Interviewer: The target is a C2 domain-containing protein from malvids, possibly just one domain of it: MEFRPLDVTVLSAKGLKDVNLMTKMDVYAVVSISGDPRTAQKTPVDKDCGSSPKWHFPMKFTLDDAAAHANRLTLVFKIMSDRSLGDREVGSVHVPVKELLDAASVVDGKKSDDVAPPPALENVMSYCVRTPKGKPKGTLEFSYRFGEN

The starting binder is: NDSDFNLSEQEEIKAFKKTLGALLQIAYDAAASFTSIEQLEKLAEFLEGYVKKQIKKFKVSPKLLKRYFEIAEEWLDKFYEKSKKDILEDLASN

Folding the sequences together gives this model.
Amino acid sequence: MEFRPLDVTVLSAKGLKDVNLMTKMDVYAVVSISGDPRTAQKTPVDKDCGSSPKWHFPMKFTLDDAAAHANRLTLVFKIMSDRSLGDREVGSVHVPVKELLDAASVVDGKKSDDVAPPPALENVMSYCVRTPKGKPKGTLEFSYRFGEN
Amino acid sequence: NDSDFNLSEQEEIKAFKKTLGALLQIAYDAAASFTSIEQLEKLAEFLEGYVKKQIKKFKVSPKLLKRYFEIAEEWLDKFYEKSKKDILEDLASN
């Protein structure tokens, strides 16, 4: 079994649904592979950010390379409002890892066979956040880079 | 204006706001599952009656009691209007 490193930086979100009544939201994200809690990692909480959290928080994942190429893995972001009486899901983003692999091969600059790849810049992606009811509310930005196995 | 109260009373107002805020947040979360304004109106009517009854049990000055009713009126209205907006947005997109 070959493993594929994936570096993710959870950058920011904006336009999130405000799920708090009287207080400004404190927001964090939980990031996992295919919703598997054993892979889950959390950002710090951005206090008093409201609908526009900023984290710029790096995370590292180790993927099954064959599963990633076979489109069997999903990068899942679960955006949460941190609250003392019980956290509330604001929304989520589901990104097929195969989509990230494909975008990485295009973004390596020109697809010419005779051009050395540029120094690694992480690809920046922006996805619509979906509320638990499936409504689009806001966007999430993250960057990522695949490593070598 | 809460600056019109002494420091002990200001702490009482803060505690009241914390308790009321927690109650209304729970109610707002519950109302997120509502599919009709009628469901919301029944919950809002119950909460108004419950909160006003609890405020009447406080053994505090008339000035402080009046402040509790003012906060409750304002915050119950905010709960109702935010929940109503959410329900109407859900209905409009379906």

Designer: All structures and binding effects here are computed predictions, not experimental measurements.

Interviewer: The first round is F16L in the binder's first helix, where F16 has no steady target contact. Is it an upgrade?

Designer: No, it's predicted to be a sideways move, so F16 stays. Leucine makes no lasting contact either.

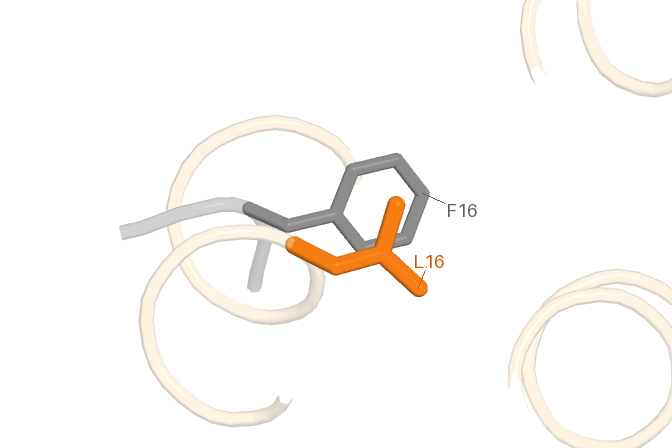
F16L, with no target residue close enough to draw; close-ups show old side chains in gray, new ones in orange and target residues in blue. Only one of the repeated predictions is pictured each time, with dashes for its possible hydrogen bonds; the text counts only contacts that most of the models share.

Interviewer: In the same helix, L24 grazes the target's L21. Does L24K reduce affinity?

Designer: Yes, predicted affinity falls sharply, and we keep leucine. The variant has no reliable binding pose. A charge may be poorly tolerated beside that hydrophobic target residue, or may disturb the binder's own packing.

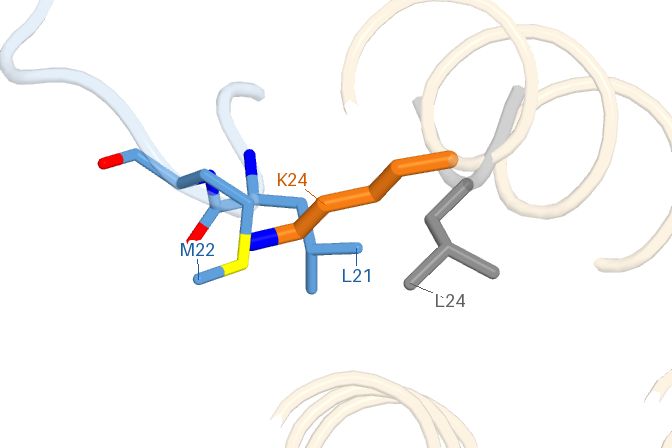
L24K laid onto the earlier design's pose, with target L21 and M22.

Interviewer: W75, in the third helix, rests against target M22. Does W75Y leave binding intact?

Designer: Yes, essentially untouched in the prediction, so it isn't adopted. Tyrosine also meets M22, suggesting that a smaller aromatic ring is enough for the methionine.

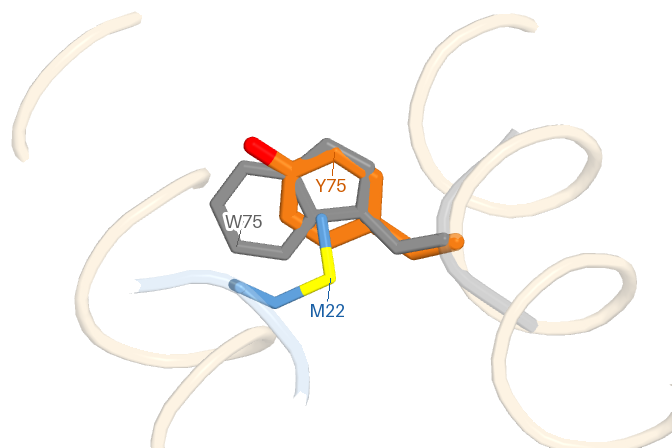
W75Y with target M22.

Interviewer: Now take S33D with W75F. S33, in the first helix, has no steady contact, while W75 has M22. Is the pair an upgrade?

Designer: Yes, a predicted upgrade, and it becomes the working design. F75 keeps the M22 contact, and D33 finds no steady partner. Phenylalanine suits a greasy neighbor, and aspartate may complement nearby target lysines, but neither can be credited separately.

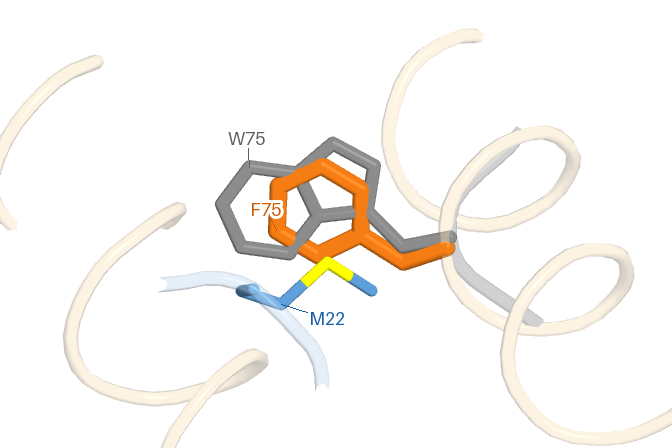
W75F with target M22.

Interviewer: Next come L24I and A32Y, both in the first helix. L24 brushes target L21 and M22, and A32's backbone hydrogen-bonds to target K133. Do they reduce affinity?

Designer: Yes, modelled affinity decreases, and both are dropped. Yet I24 packs against L21, and Y32 keeps the backbone bond while leaning on the target's R88, P132 and K133. Added contact needn't help: the ring may crowd that spot, or the branched isoleucine may suit the helix less.

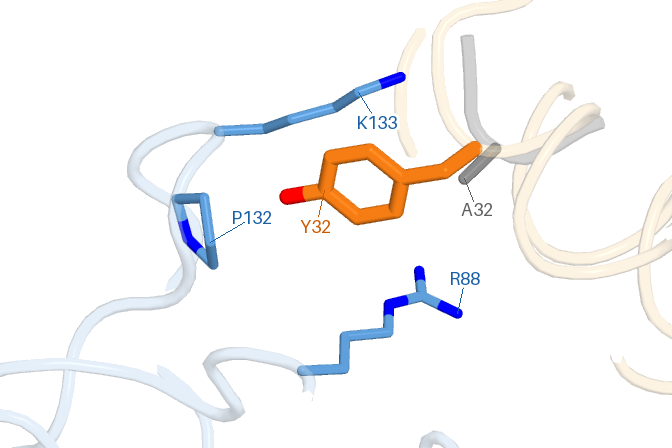
A32Y with target R88, P132 and K133.

Interviewer: T35 sits in a binder loop without a regular target partner. Does T35D leave binding intact?

Designer: Yes, and it improves predicted binding, so it joins the working design. D35 has no steady contact at this stage, though the binder's N94 gains a hydrogen bond to target K135. Negative charge plausibly suits this lysine-rich target loop, even at a distance.

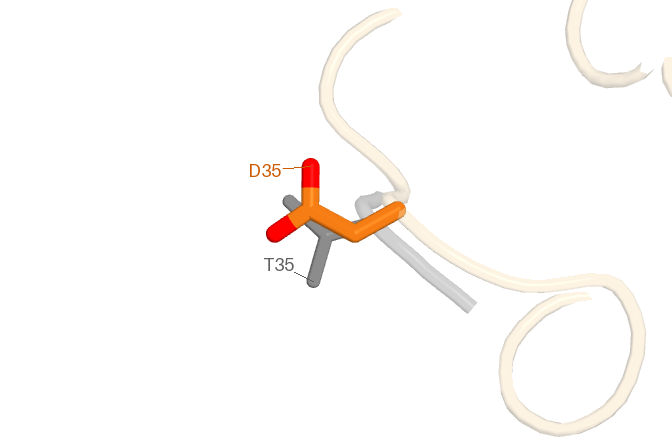
T35D, with no target residue near enough to show.

Interviewer: Are Y68H and D77N together an upgrade? Both positions are in the third helix, and neither holds on to the target.

Designer: No, they're a predicted downgrade and are left out. Neither new residue engages the target, so the contacts don't explain the loss.

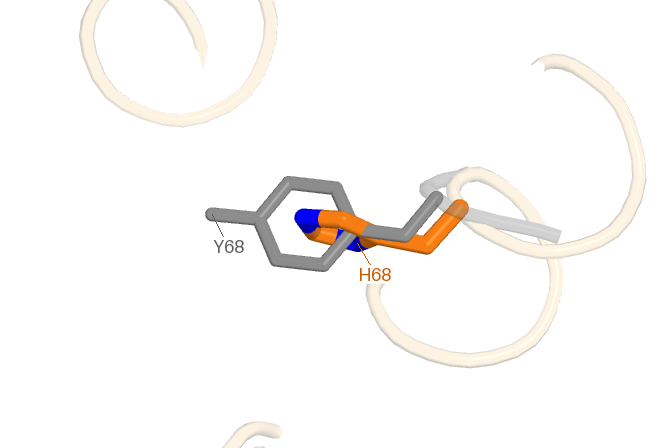
Y68H, with no target residue within drawing range.

Interviewer: Consider A32H with K82N. A32 has its backbone bond to K133. K82, in the third helix, forms a salt bridge with target D18, hydrogen-bonds to the backbone of D18 and N20, and lies against L21. Does affinity drop?

Designer: Yes, it's expected to drop, so the working design stands. H32 keeps the backbone bond and presses on R88, while N82 retains only the L21 contact. Either added bulk at 32 or lost bonds at 82 could be responsible.

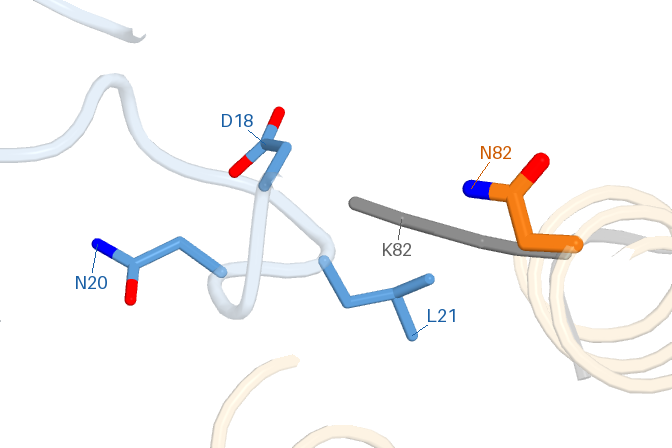
K82N with target D18, N20 and L21.

Interviewer: Does Y68H alone, at that position without steady target contact, leave binding intact?

Designer: No, it severely impairs predicted binding and is discarded. H68 still has no target partner. Elsewhere, binder Y28 gains a bond to D18's backbone, K82 loses its own, and binder K78 loses contact with L21. Since both variants carrying H68 suffer, I suspect tyrosine supports the fold that positions the helices.

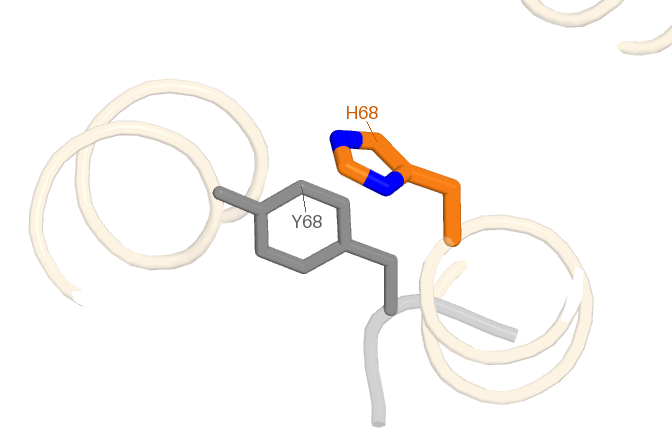
Y68H, with no target residue close enough to appear.

Interviewer: And K82N alone, replacing the lysine that touches D18, N20 and L21? Is that an upgrade?

Designer: No, it's a sideways move in the prediction, and lysine stays. N82 keeps only the L21 packing, so the polar bonds seem dispensable, perhaps because water competes for them. That points to A32H in the earlier pair, and fits the idea that position 32 has little room.

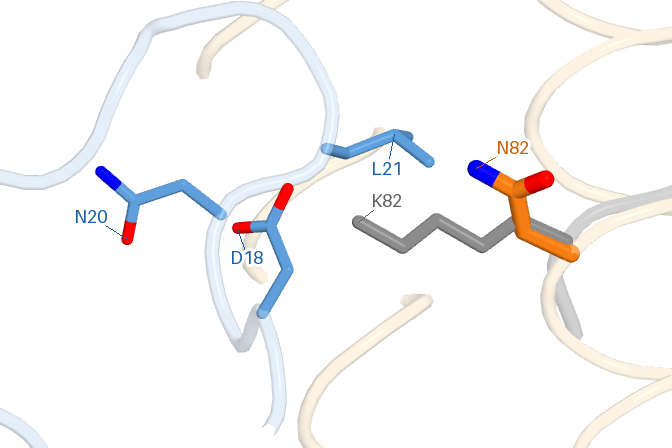
K82N with target D18, N20 and L21.

Interviewer: N6 lies in an early binder loop with no stable target contact. Does N6S reduce affinity?

Designer: No, computed affinity seems steady, and we keep N6. Serine is another small polar residue that leaves the target alone.

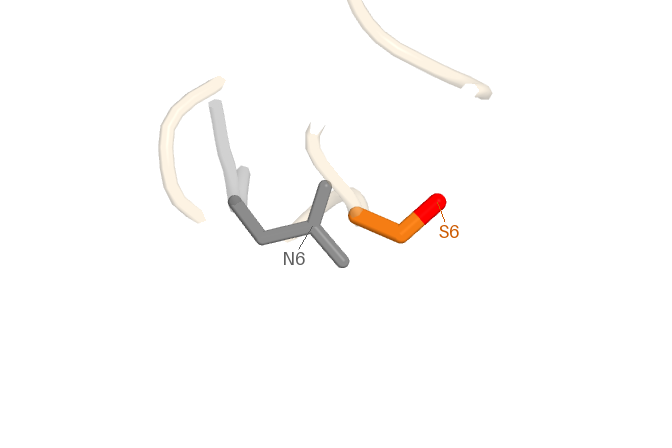
N6S, with no target residue near enough to draw.

Interviewer: Back to K82, with its bonds to D18 and N20 and its packing against L21. Does K82R leave binding intact?

Designer: Yes, predicted binding is essentially untouched, and the change isn't kept. Arginine preserves the backbone bonds and the packing but loses the salt bridge. Binder K78 trades packing against L21 for a bond to its backbone. Again, the salt bridge looks optional.

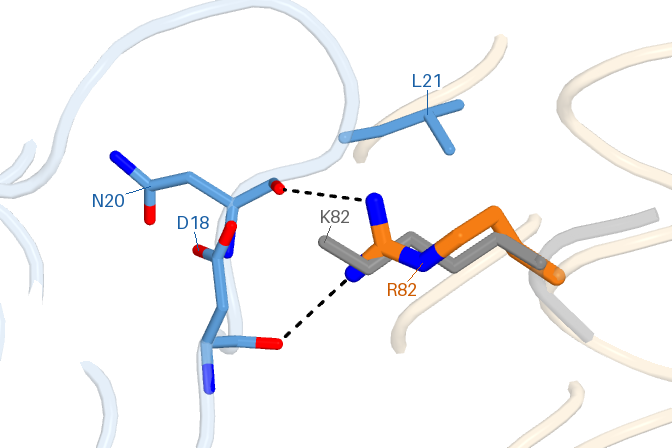
K82R with target D18, N20 and L21.

Interviewer: Y28, in the first helix, lies against target V19 and L21. Is Y28H an upgrade?

Designer: No, it's modelled as a sideways move, so tyrosine remains. Histidine loses V19 but keeps L21, which may be the more useful contact for a ring here.

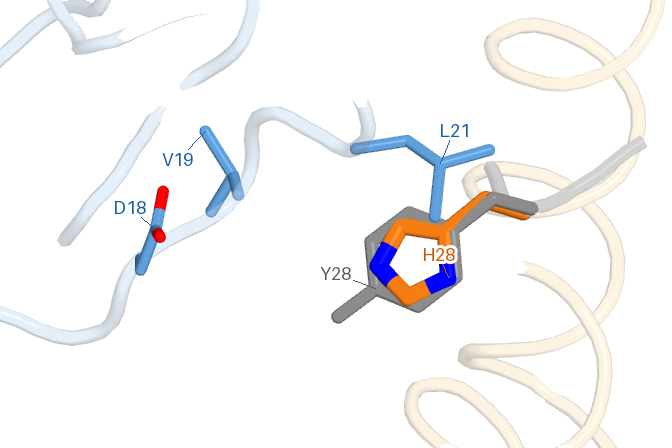
Y28H with target D18, V19 and L21.

Interviewer: The binder's loop residue F34 only skims target K133. Does F34A reduce affinity?

Designer: Yes, predicted affinity decreases, and F34 stays. Alanine skims K133 too, but binder K78 loses its L21 packing and K82 its bond to N20's backbone. Those distant effects suggest the ring helps hold the binder in shape.

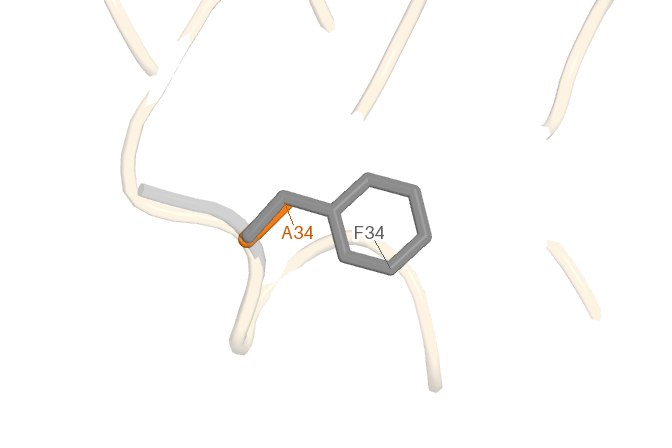
F34A, with no target residue close enough to show.

Interviewer: D86, in the third helix, makes a salt bridge with target K17. Does D86M leave binding intact?

Designer: Yes, and predicted binding improves, so it enters the working design. Methionine packs against K17, probably along the lysine's hydrocarbon stem. Binder Y28 gains a bond to D18's backbone and contact with N20, and binder D29 gains a backbone bond to R88. The A32 bond to K133 and K82's bond to D18's backbone disappear. Nonpolar packing may be worth more here than an exposed charge pair, though the wider shifts could contribute.

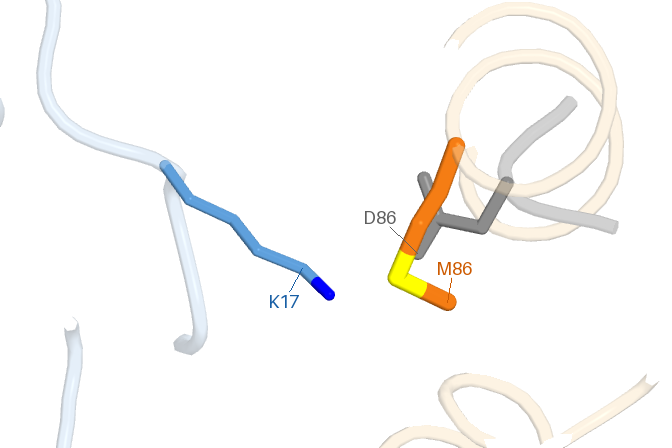
D86M with target K17.

Interviewer: What about A22G with D33N, in the first helix? A22 lightly touches target L85, and D33 lightly touches K133. Is that an upgrade?

Designer: No, it's a predicted downgrade, and neither is kept. Both faint contacts persist, and binder E89 gains a salt bridge with target K137. Glycine may loosen the helix, or removing a negative charge may weaken attraction to the lysines; this pair can't distinguish the two.

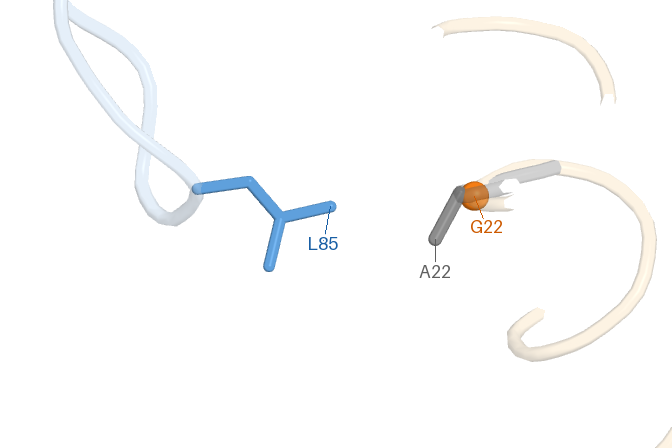
A22G with target L85.

Interviewer: Which design comes out best overall?

Designer: The one carrying S33D, T35D, W75F and D86M. It has a confidently modelled interface and is predicted to bind far better than the start: NDSDFNLSEQEEIKAFKKTLGALLQIAYDAAADFDSIEQLEKLAEFLEGYVKKQIKKFKVSPKLLKRYFEIAEEFLDKFYEKSKKMILEDLASN

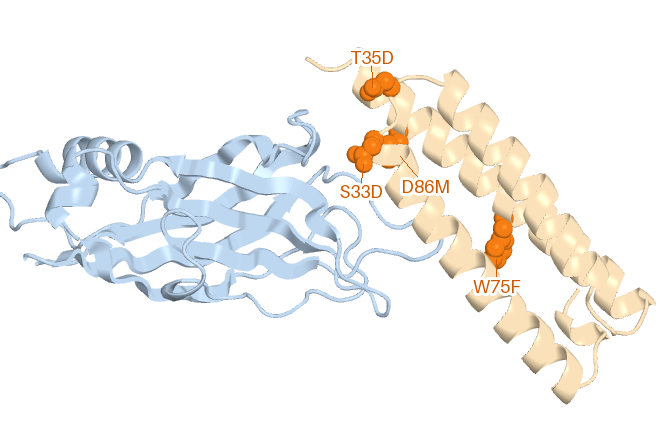
The whole final complex, with the target pale blue, the binder pale orange and side chains that differ from the start as orange spheres.

Interviewer: So what does this target want from a binder?

Designer: The predictions favor nonpolar packing around its V19, L21 and M22, supplied by rings at binder positions 28, 75 and 79 and the stems of K78 and K82. Binder Q25 hydrogen-bonds to that loop's backbone, though it was never varied. Methionine is preferred over aspartate at 86, facing target K17, while 82 tolerates lysine, arginine or asparagine.

The target's basic patches appear to want acids. In the final model, binder D29 pairs with R83 and R88, and D35 and D90 pair with K133. The predictions also favor keeping F34 and Y68, probably for structural support. They argue against lysine at 24 and, less certainly because those changes came in pairs, against bulk at 32 and glycine at 22.